Tuning an antibody against a Turicibacter DUF1659 protein

The target is a small DUF1659 domain-containing protein from Turicibacter. Its site combines a helical face carrying F45, K48, Y49 and L52, strands carrying K26, K28 and F30, and loops around R34 and S54.

Target sequence: MQDIYDRKLSIYLTAGQDDEGKDIVKAKSFSNVRLDTTDEELSQFAEKYVALSSGTHTKSVVADYRML

Starting antibody Fv: VH: EVQLVQSGAEVKKPGSSVKVSCKASGGSFSKSLISWVRQAPGQGLEWMGVIDNYDGDTNYAQKFQGRVTITADESTSTAYMELSSLRSEDTAVYYCARHIFFKFDGESYYWGQGTLVTVSS VL: NFMLTQPHSVSESPGKTVTISCTRSSGSFVGNLVQWYQQRPGSAPTTVIYEDDLRPSGVPDRFSGSIDSSSNSASLTISGLKTEDEADYYCQSFHLLTGYSVFGGGTKLTVL

Predicted structure:
């Protein structure tokens, strides 16, 4: 059994293009997400954030940090 | 560049209402949240409420529920705050403020310049 | 229903570092964005930190924001203090999904 002690949400959005026309992707990360936060709550938060931000949503990632 | 320009100072009698405007220029009005915040003389900042121009929803601080109405007119990029049943304690500078969201083009968060509302008999 | 508590005042010497705390009385900052505002006398507030730890254009990188969930507190840190940093500072907890907000009581920063 592994104990998760921290959770981080990262929302990835396009941020324009580089000099070669390739998409630049940047992330906004939120630390200290409560461990009892559901995937639906995280998805609702991410959807609202994307709707109010510029750029195009590429992905959202949840990272769980566990003790070994 | 986003700018918020508010209507001018007003002097009101107790029991009346005031409607303050906040015209936004630059950026996308429909992708914005606009809050109204007041500051009585010598006091801190007090949040009154918000309009979400993305979906039209409003939320108000409980202290102002029933007295405040926040609206927006997308065609003129203008938000409004109306406060009714004015009392002397409502004398304050009223600010609109646009909430900043992650931007790659360097847009900054903006407060309007403030609108002094004086309530006196 | 909750409060945000800030120290009434803080002071520090030029070139040093100061941290202003913003402690939430109940619940957590989950689902909320923390913003920090600077206000000089007679002026509208200006934003120095938004979305917990981001700086608007024109705000120097000696301003930084953080949240510590274990103490249920947000912090504004100003390093390399300058006399121009003397102002009132307010934190705000802003709930993203509803826009509902609470402001801290404000902190007067004095640079001696």
């Amino acid at each position: 059994m592994q104990d998760i002690y921290d959770r981080k949400l990262s929302i990835y959005l396009t941020a324009g293009q580089d000099d070669e026309g390739k998409d630049i992707v940047k992330a906004k990360s939120f630390s200290n997400v409560r461990l009892d936060t559901t995937d639906e709550e995280l998805s609702q938060f991410a959807e609202k954030y994307v709707a109010l931000s510029s750029g195009t949503h590429t992905k959202s990632v949840v990272a769980d940090y566990r003790m070994l | 560049e986003v700018q918020l320009v508010q209507s001018g100072a007003e002097v009101k009698k107790p029991g009346s209402s005031v409607k303050v405007s906040c015209k936004a220029s630059g950026g996308s009005f429909s992708k914005s949240l606009i809050s109204w915040v007041r500051q009585a003389p010598g006091q801190g900042l007090e949040w009154m409420g918000v309009i979400d121009n993305y979906d039209g929803d409003t939320n108000y601080a409980q202290k102002f529920q029933g007295r405040v109405t926040i609206t927006a007119d997308e065609s003129t990029s203008t938000a409004y705050m109306e406060l009714s049943s004015l009392r002397s304690e409502d004398t304050a500078v009223y600010y609109c403020a646009r909430h900043i969201f992650f931007k790659f083009d360097g847009e900054s968060y903006y407060w309007g310049q403030g609108t002094l509302v004086t309530v006196s008999s | 229903n909750f409060m945000l508590t800030q120290p009434h005042s803080v002071s520090e010497s030029p070139g040093k570092t100061v941290t202003i705390s913003c402690t939430r009385s109940s619940g957590s900052f989950v689902g909320n964005l923390v913003q920090w505002y600077q206000q000089r006398p007679g002026s509208a507030p200006t934003t120095v930190i938004y979305e917990d730890d981001l700086r608007p254009s024109g705000v120097p990188d000696r301003f930084s924001g953080s949240i510590d969930s274990s103490s249920n507190s947000a912090s504004l840190t100003i390093s390399g203090l300058k006399t121009e940093d003397e102002a009132d500072y307010y934190c705000q907890s802003f709930h993203l999904l509803t826009g509902y907000s609470v402001f801290g009581g404000g902190t007067k920063l004095t640079v001696l």

Antibody residues are marked VH or VL, while unmarked residues belong to the target, and numbering is sequential along each chain. Every structure and binding outcome here is computed, with no measured affinity behind it.

What does VL L96Y do in CDR-L3? Computed binding goes down sharply. The original leucine nestles against F45, K48 and Y49 on the helix. The variant cannot be placed reliably on the target, so its contacts are unknown, but tyrosine is probably too bulky for this spot.

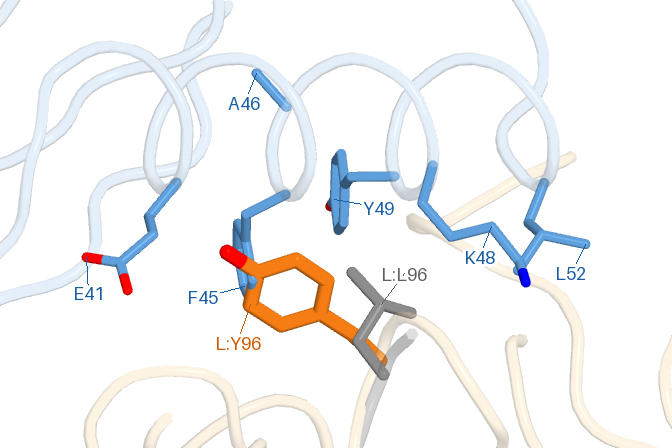
VL L96Y is overlaid on the earlier pose near F45, K48 and Y49, with the old side chain gray, the new one orange and target residues blue. Throughout, dashed lines are the polar contacts of just the one model drawn; only those that persist from model to model count as bonds in the text.

How does VH K31F fare together with VL G31Y/E51Q/D52W? The variant ranks far lower. In the starting design, VH K31 hydrogen-bonds to the S53 backbone and VL E51 to K28 and Y49, while VL G31 and VL D52 only graze F45 and F30, respectively. No trustworthy pose emerges afterward. Three new aromatic rings could crowd the interface and cost polar contacts, but no single substitution can be blamed.

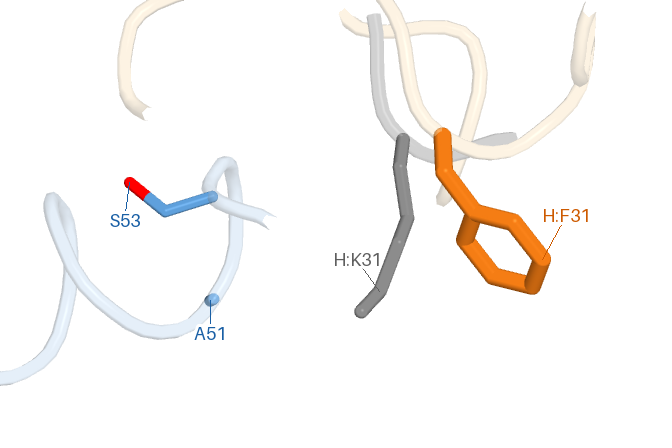
VH K31F is overlaid on the earlier pose beside A51 and S53.

Does VL L97I make a difference? Computed binding stays about level. Like leucine, isoleucine rests against Q44 and K48 and keeps a backbone hydrogen bond to K48, as suits a side chain of similar size. Contacts from VL S28 to R34 and VL I67 to N32 disappear without evident cost. The starting design stays in place.

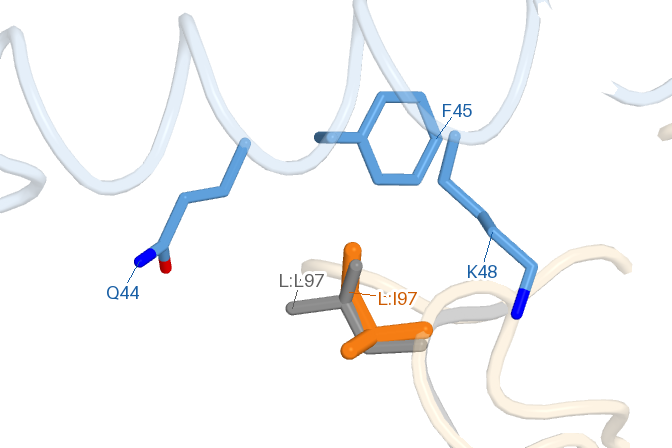
VL L97I is shown with Q44, F45 and K48.

What about VL L54D in CDR-L2? It is predicted to boost binding. Leucine merely lies against K28, whereas aspartate keeps that contact and adds a salt bridge. With VL D53 already paired to the same lysine, the gain likely comes from a second negative charge around it. This becomes the best design so far.

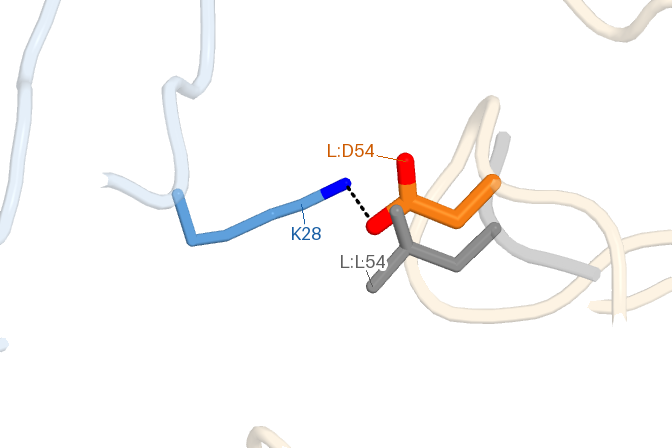
VL L54D is shown next to K28.

What happens with VH D55N plus VL S28R/D53R/L97W? This is a much poorer predicted binder, with no dependable pose. The substitutions remove the charge that pairs VH D55 with K48 and reverse the one that pairs VL D53 with K28. They also put arginine where VL S28 meets R34, and a large ring where VL L97 meets Q44 and K48. Lost attraction, repulsion and crowding may all contribute.

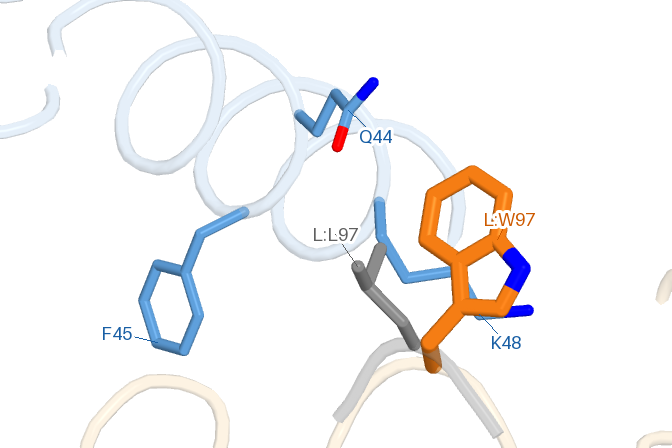
VL L97W is shown with Q44, F45 and K48.

And VH F102G/F104P with VL G31F/N32S? The ranking hardly moves. The two CDR-H3 phenylalanines cover strand residues including L13, A15 and K26, while their replacements only skim the target. Meanwhile, the new VL F31 lies against T37, E41, L42 and F45, and VL N32S gives up a faint contact with F45. Gains in one place may offset losses in another. None of these substitutions is kept.

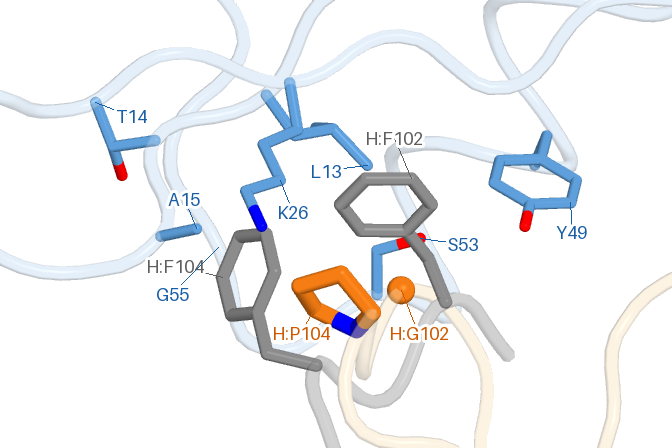
VH F102G/F104P is shown with L13, A15, K26 and Y49 among the surrounding residues.

How does VL V30E play out in CDR-L1? The modelled interface improves. Valine contacts only R34, but glutamate lies along V33 and R34 and hydrogen-bonds to T37 and the R34 backbone. These bonds appear to outweigh some packing lost elsewhere, and no salt bridge to R34 is seen in this model. VL E30 joins VL D54 in the best design so far.

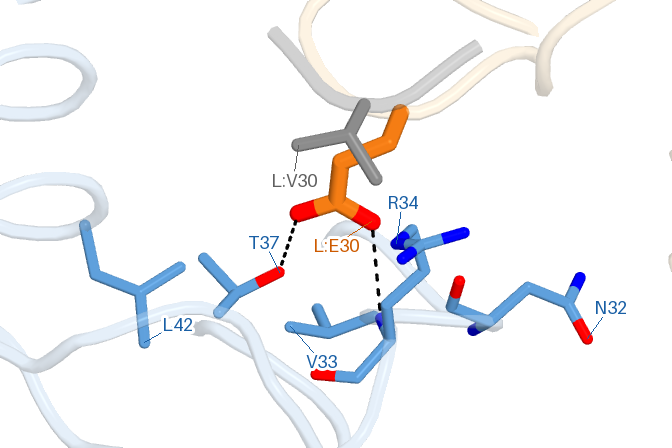
VL V30E is shown beside V33, R34 and T37.

What does VH F102P do? The variant ranks lower. In the preceding model the phenylalanine only brushes S54, although it reaches the strands in other models. Proline settles against Y49, and neighboring VH F101 loses its contact with S53. The contacts do not clearly explain the drop, though proline may constrain CDR-H3 unfavorably.

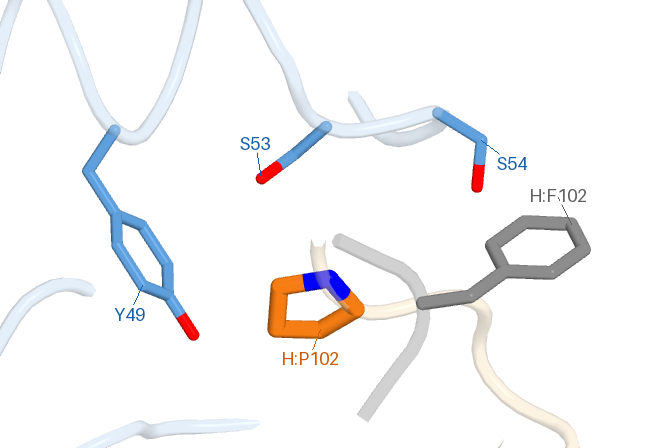
VH F102P is shown with Y49, S53 and S54.

Where does VH K103N/F104E/D105E with VL F94L land? Computed binding goes up. VH N103 touches S54, where lysine had no lasting contact, and VH E104 lies against A15 and G16, where phenylalanine met A15 and K26. VH F102 also gains a backbone-to-backbone hydrogen bond with S54. The other two positions make no steady target contact before or after. A better-seated CDR-H3 is a plausible reason, but credit belongs to the group, and all four are carried forward.

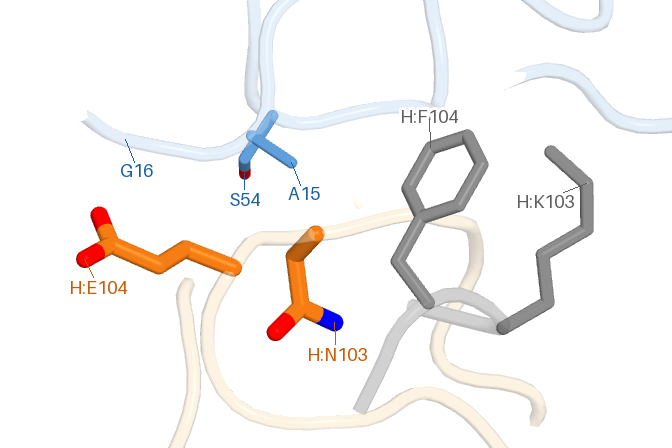
VH K103N/F104E is shown near A15, G16 and S54, with the old binder overlaid on the new pose.

What follows from VL G31E? It is predicted to diminish binding greatly. Glycine scarcely reaches F45, while glutamate presses against it, and VH K31 loses its hydrogen bonds to the A51 and S53 backbones. Phenylalanine was tolerated here in an earlier combination, so a charge beside a hydrophobic ring is a likelier problem than size alone.

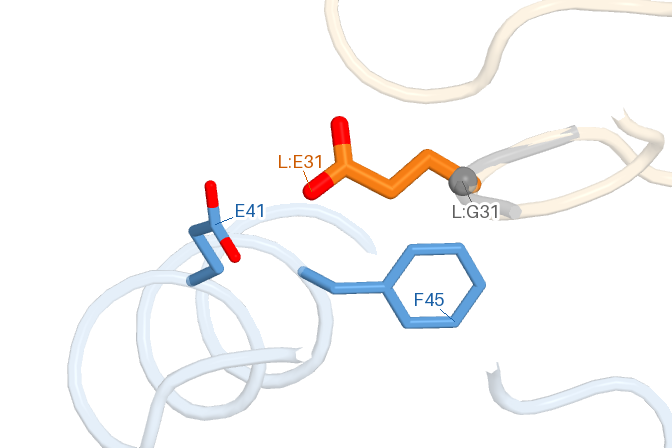
VL G31E is shown with E41 and F45.

How about VL L96F? The modelled interface deteriorates badly. Phenylalanine keeps leucine's contacts with F45, K48 and Y49 and adds L52, yet the salt bridge from VH D55 to K48 is lost. Since tyrosine also fares poorly here, the aromatic ring itself seems a bad fit, with or without a hydroxyl.

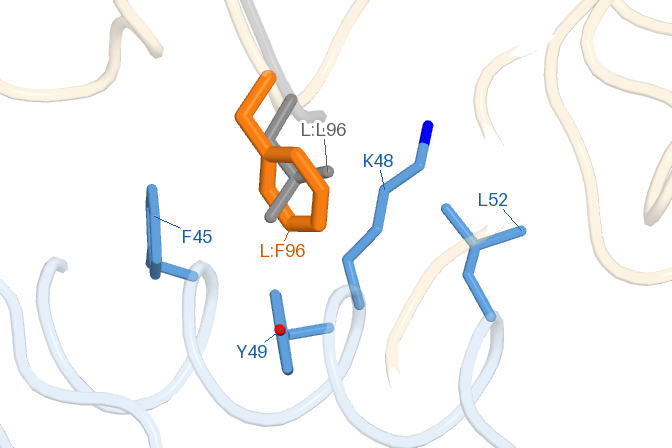
VL L96F is shown among F45, K48, Y49 and L52.

Does VL D52N change anything? The variant ranks about the same. Both side chains only graze F30, suggesting that this charge matters little, unlike the one added at VL position 54. The aspartate stays.

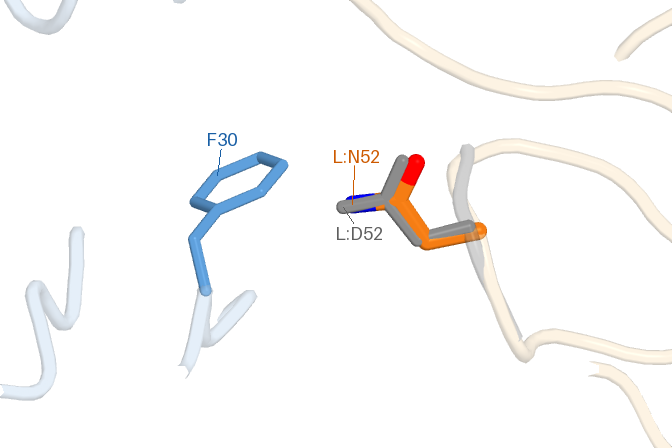
VL D52N is shown beside F30.

What comes of VH D57R with VL E30V/D52N/G99L? Computed binding goes down. Returning to VL V30 removes the hydrogen bonds to R34 and T37, and VH R57 brings a positive charge near K48 from a previously uninvolved position. VL L99 newly brushes K48, while VL N52 still skims F30. The earlier single substitutions point to the valine as a contributor, and repulsion may add to the cost.

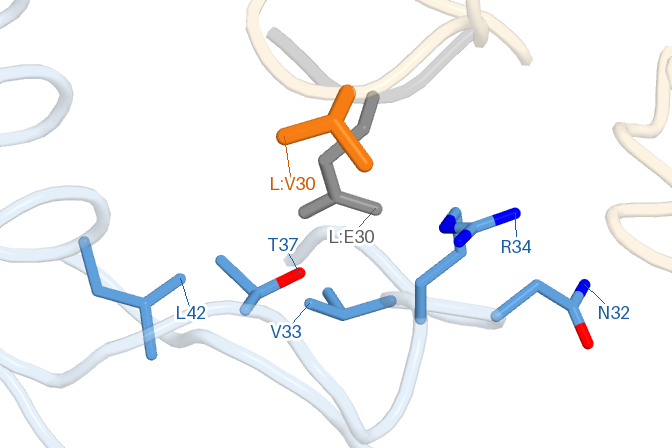
VL E30V is shown with V33, R34 and T37.

What about VL E30Q alone? Predicted binding is essentially unchanged. Glutamine loses the bond to T37 but still lies along V33 and R34 and hydrogen-bonds to the R34 backbone. Reaching that backbone with a polar group therefore seems more important than carrying a charge. Glutamate is retained.

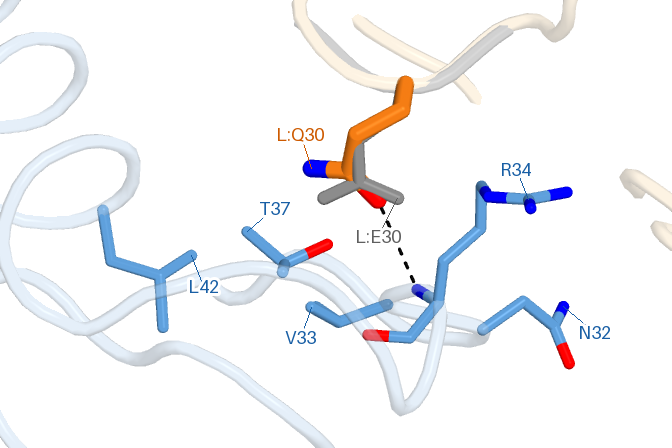
VL E30Q is shown near V33, R34 and T37.

How does VL L33F fare? It is a far poorer predicted binder. Leucine rests on F30, and phenylalanine extends to F45 and Y49 as well. However, VH K31 loses its bonds to the A51 and S53 backbones, and VL E30 no longer packs against T37. The larger ring may shift the antibody enough to disturb distant contacts.

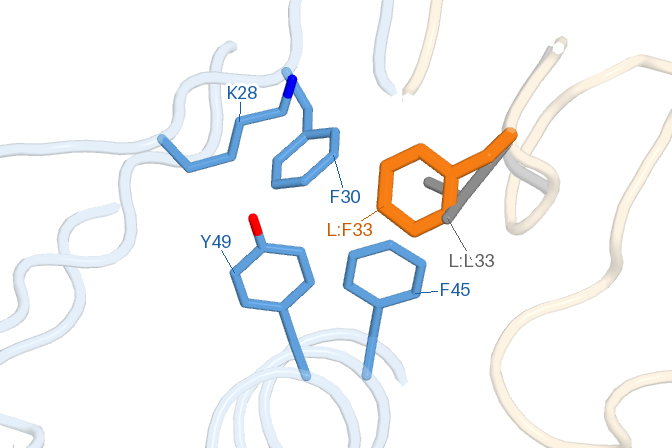
VL L33F is shown with K28, F30, F45 and Y49.

The best design overall carries VH K103N/F104E/D105E and VL V30E/L54D/F94L. It ranks far higher than the start, and its interface is predicted with confidence.

Final design: VH: EVQLVQSGAEVKKPGSSVKVSCKASGGSFSKSLISWVRQAPGQGLEWMGVIDNYDGDTNYAQKFQGRVTITADESTSTAYMELSSLRSEDTAVYYCARHIFFNEEGESYYWGQGTLVTVSS VL: NFMLTQPHSVSESPGKTVTISCTRSSGSFEGNLVQWYQQRPGSAPTTVIYEDDDRPSGVPDRFSGSIDSSSNSASLTISGLKTEDEADYYCQSLHLLTGYSVFGGGTKLTVL

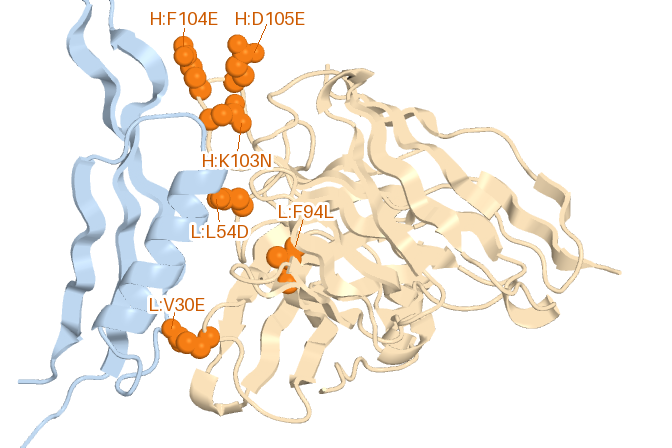
The final complex is shown with the target pale blue, the binder pale orange and side chains that differ from the start as orange spheres.

For this target, the predictions favor a closely fitted hydrophobic center. Leucines suit VL 96, against F45, K48 and Y49, and VL 33, against F30, while VH L33 and VH F101 cover L52. Either leucine or isoleucine serves at VL 97.

Around that center, they favor acidic partners for the target's lysines: VH D52 and VH D55 for K48, and VL D53 and VL D54 for K28. VL 30 does best with a long polar side chain, glutamate or glutamine, that reaches the R34 backbone. The best design also keeps hydrogen bonds from VH K31 to the A51 and S53 backbones and from VL E51 to Y49, with CDR-H3 lying along A15, G16 and S54.

The predictions argue against aromatic rings at VL 33 and VL 96, glutamate at VL 31, proline at VH 102 and, more tentatively, positive charges near K28, R34 or K48. At the center of this site, touching more target residues can come with much weaker predicted binding.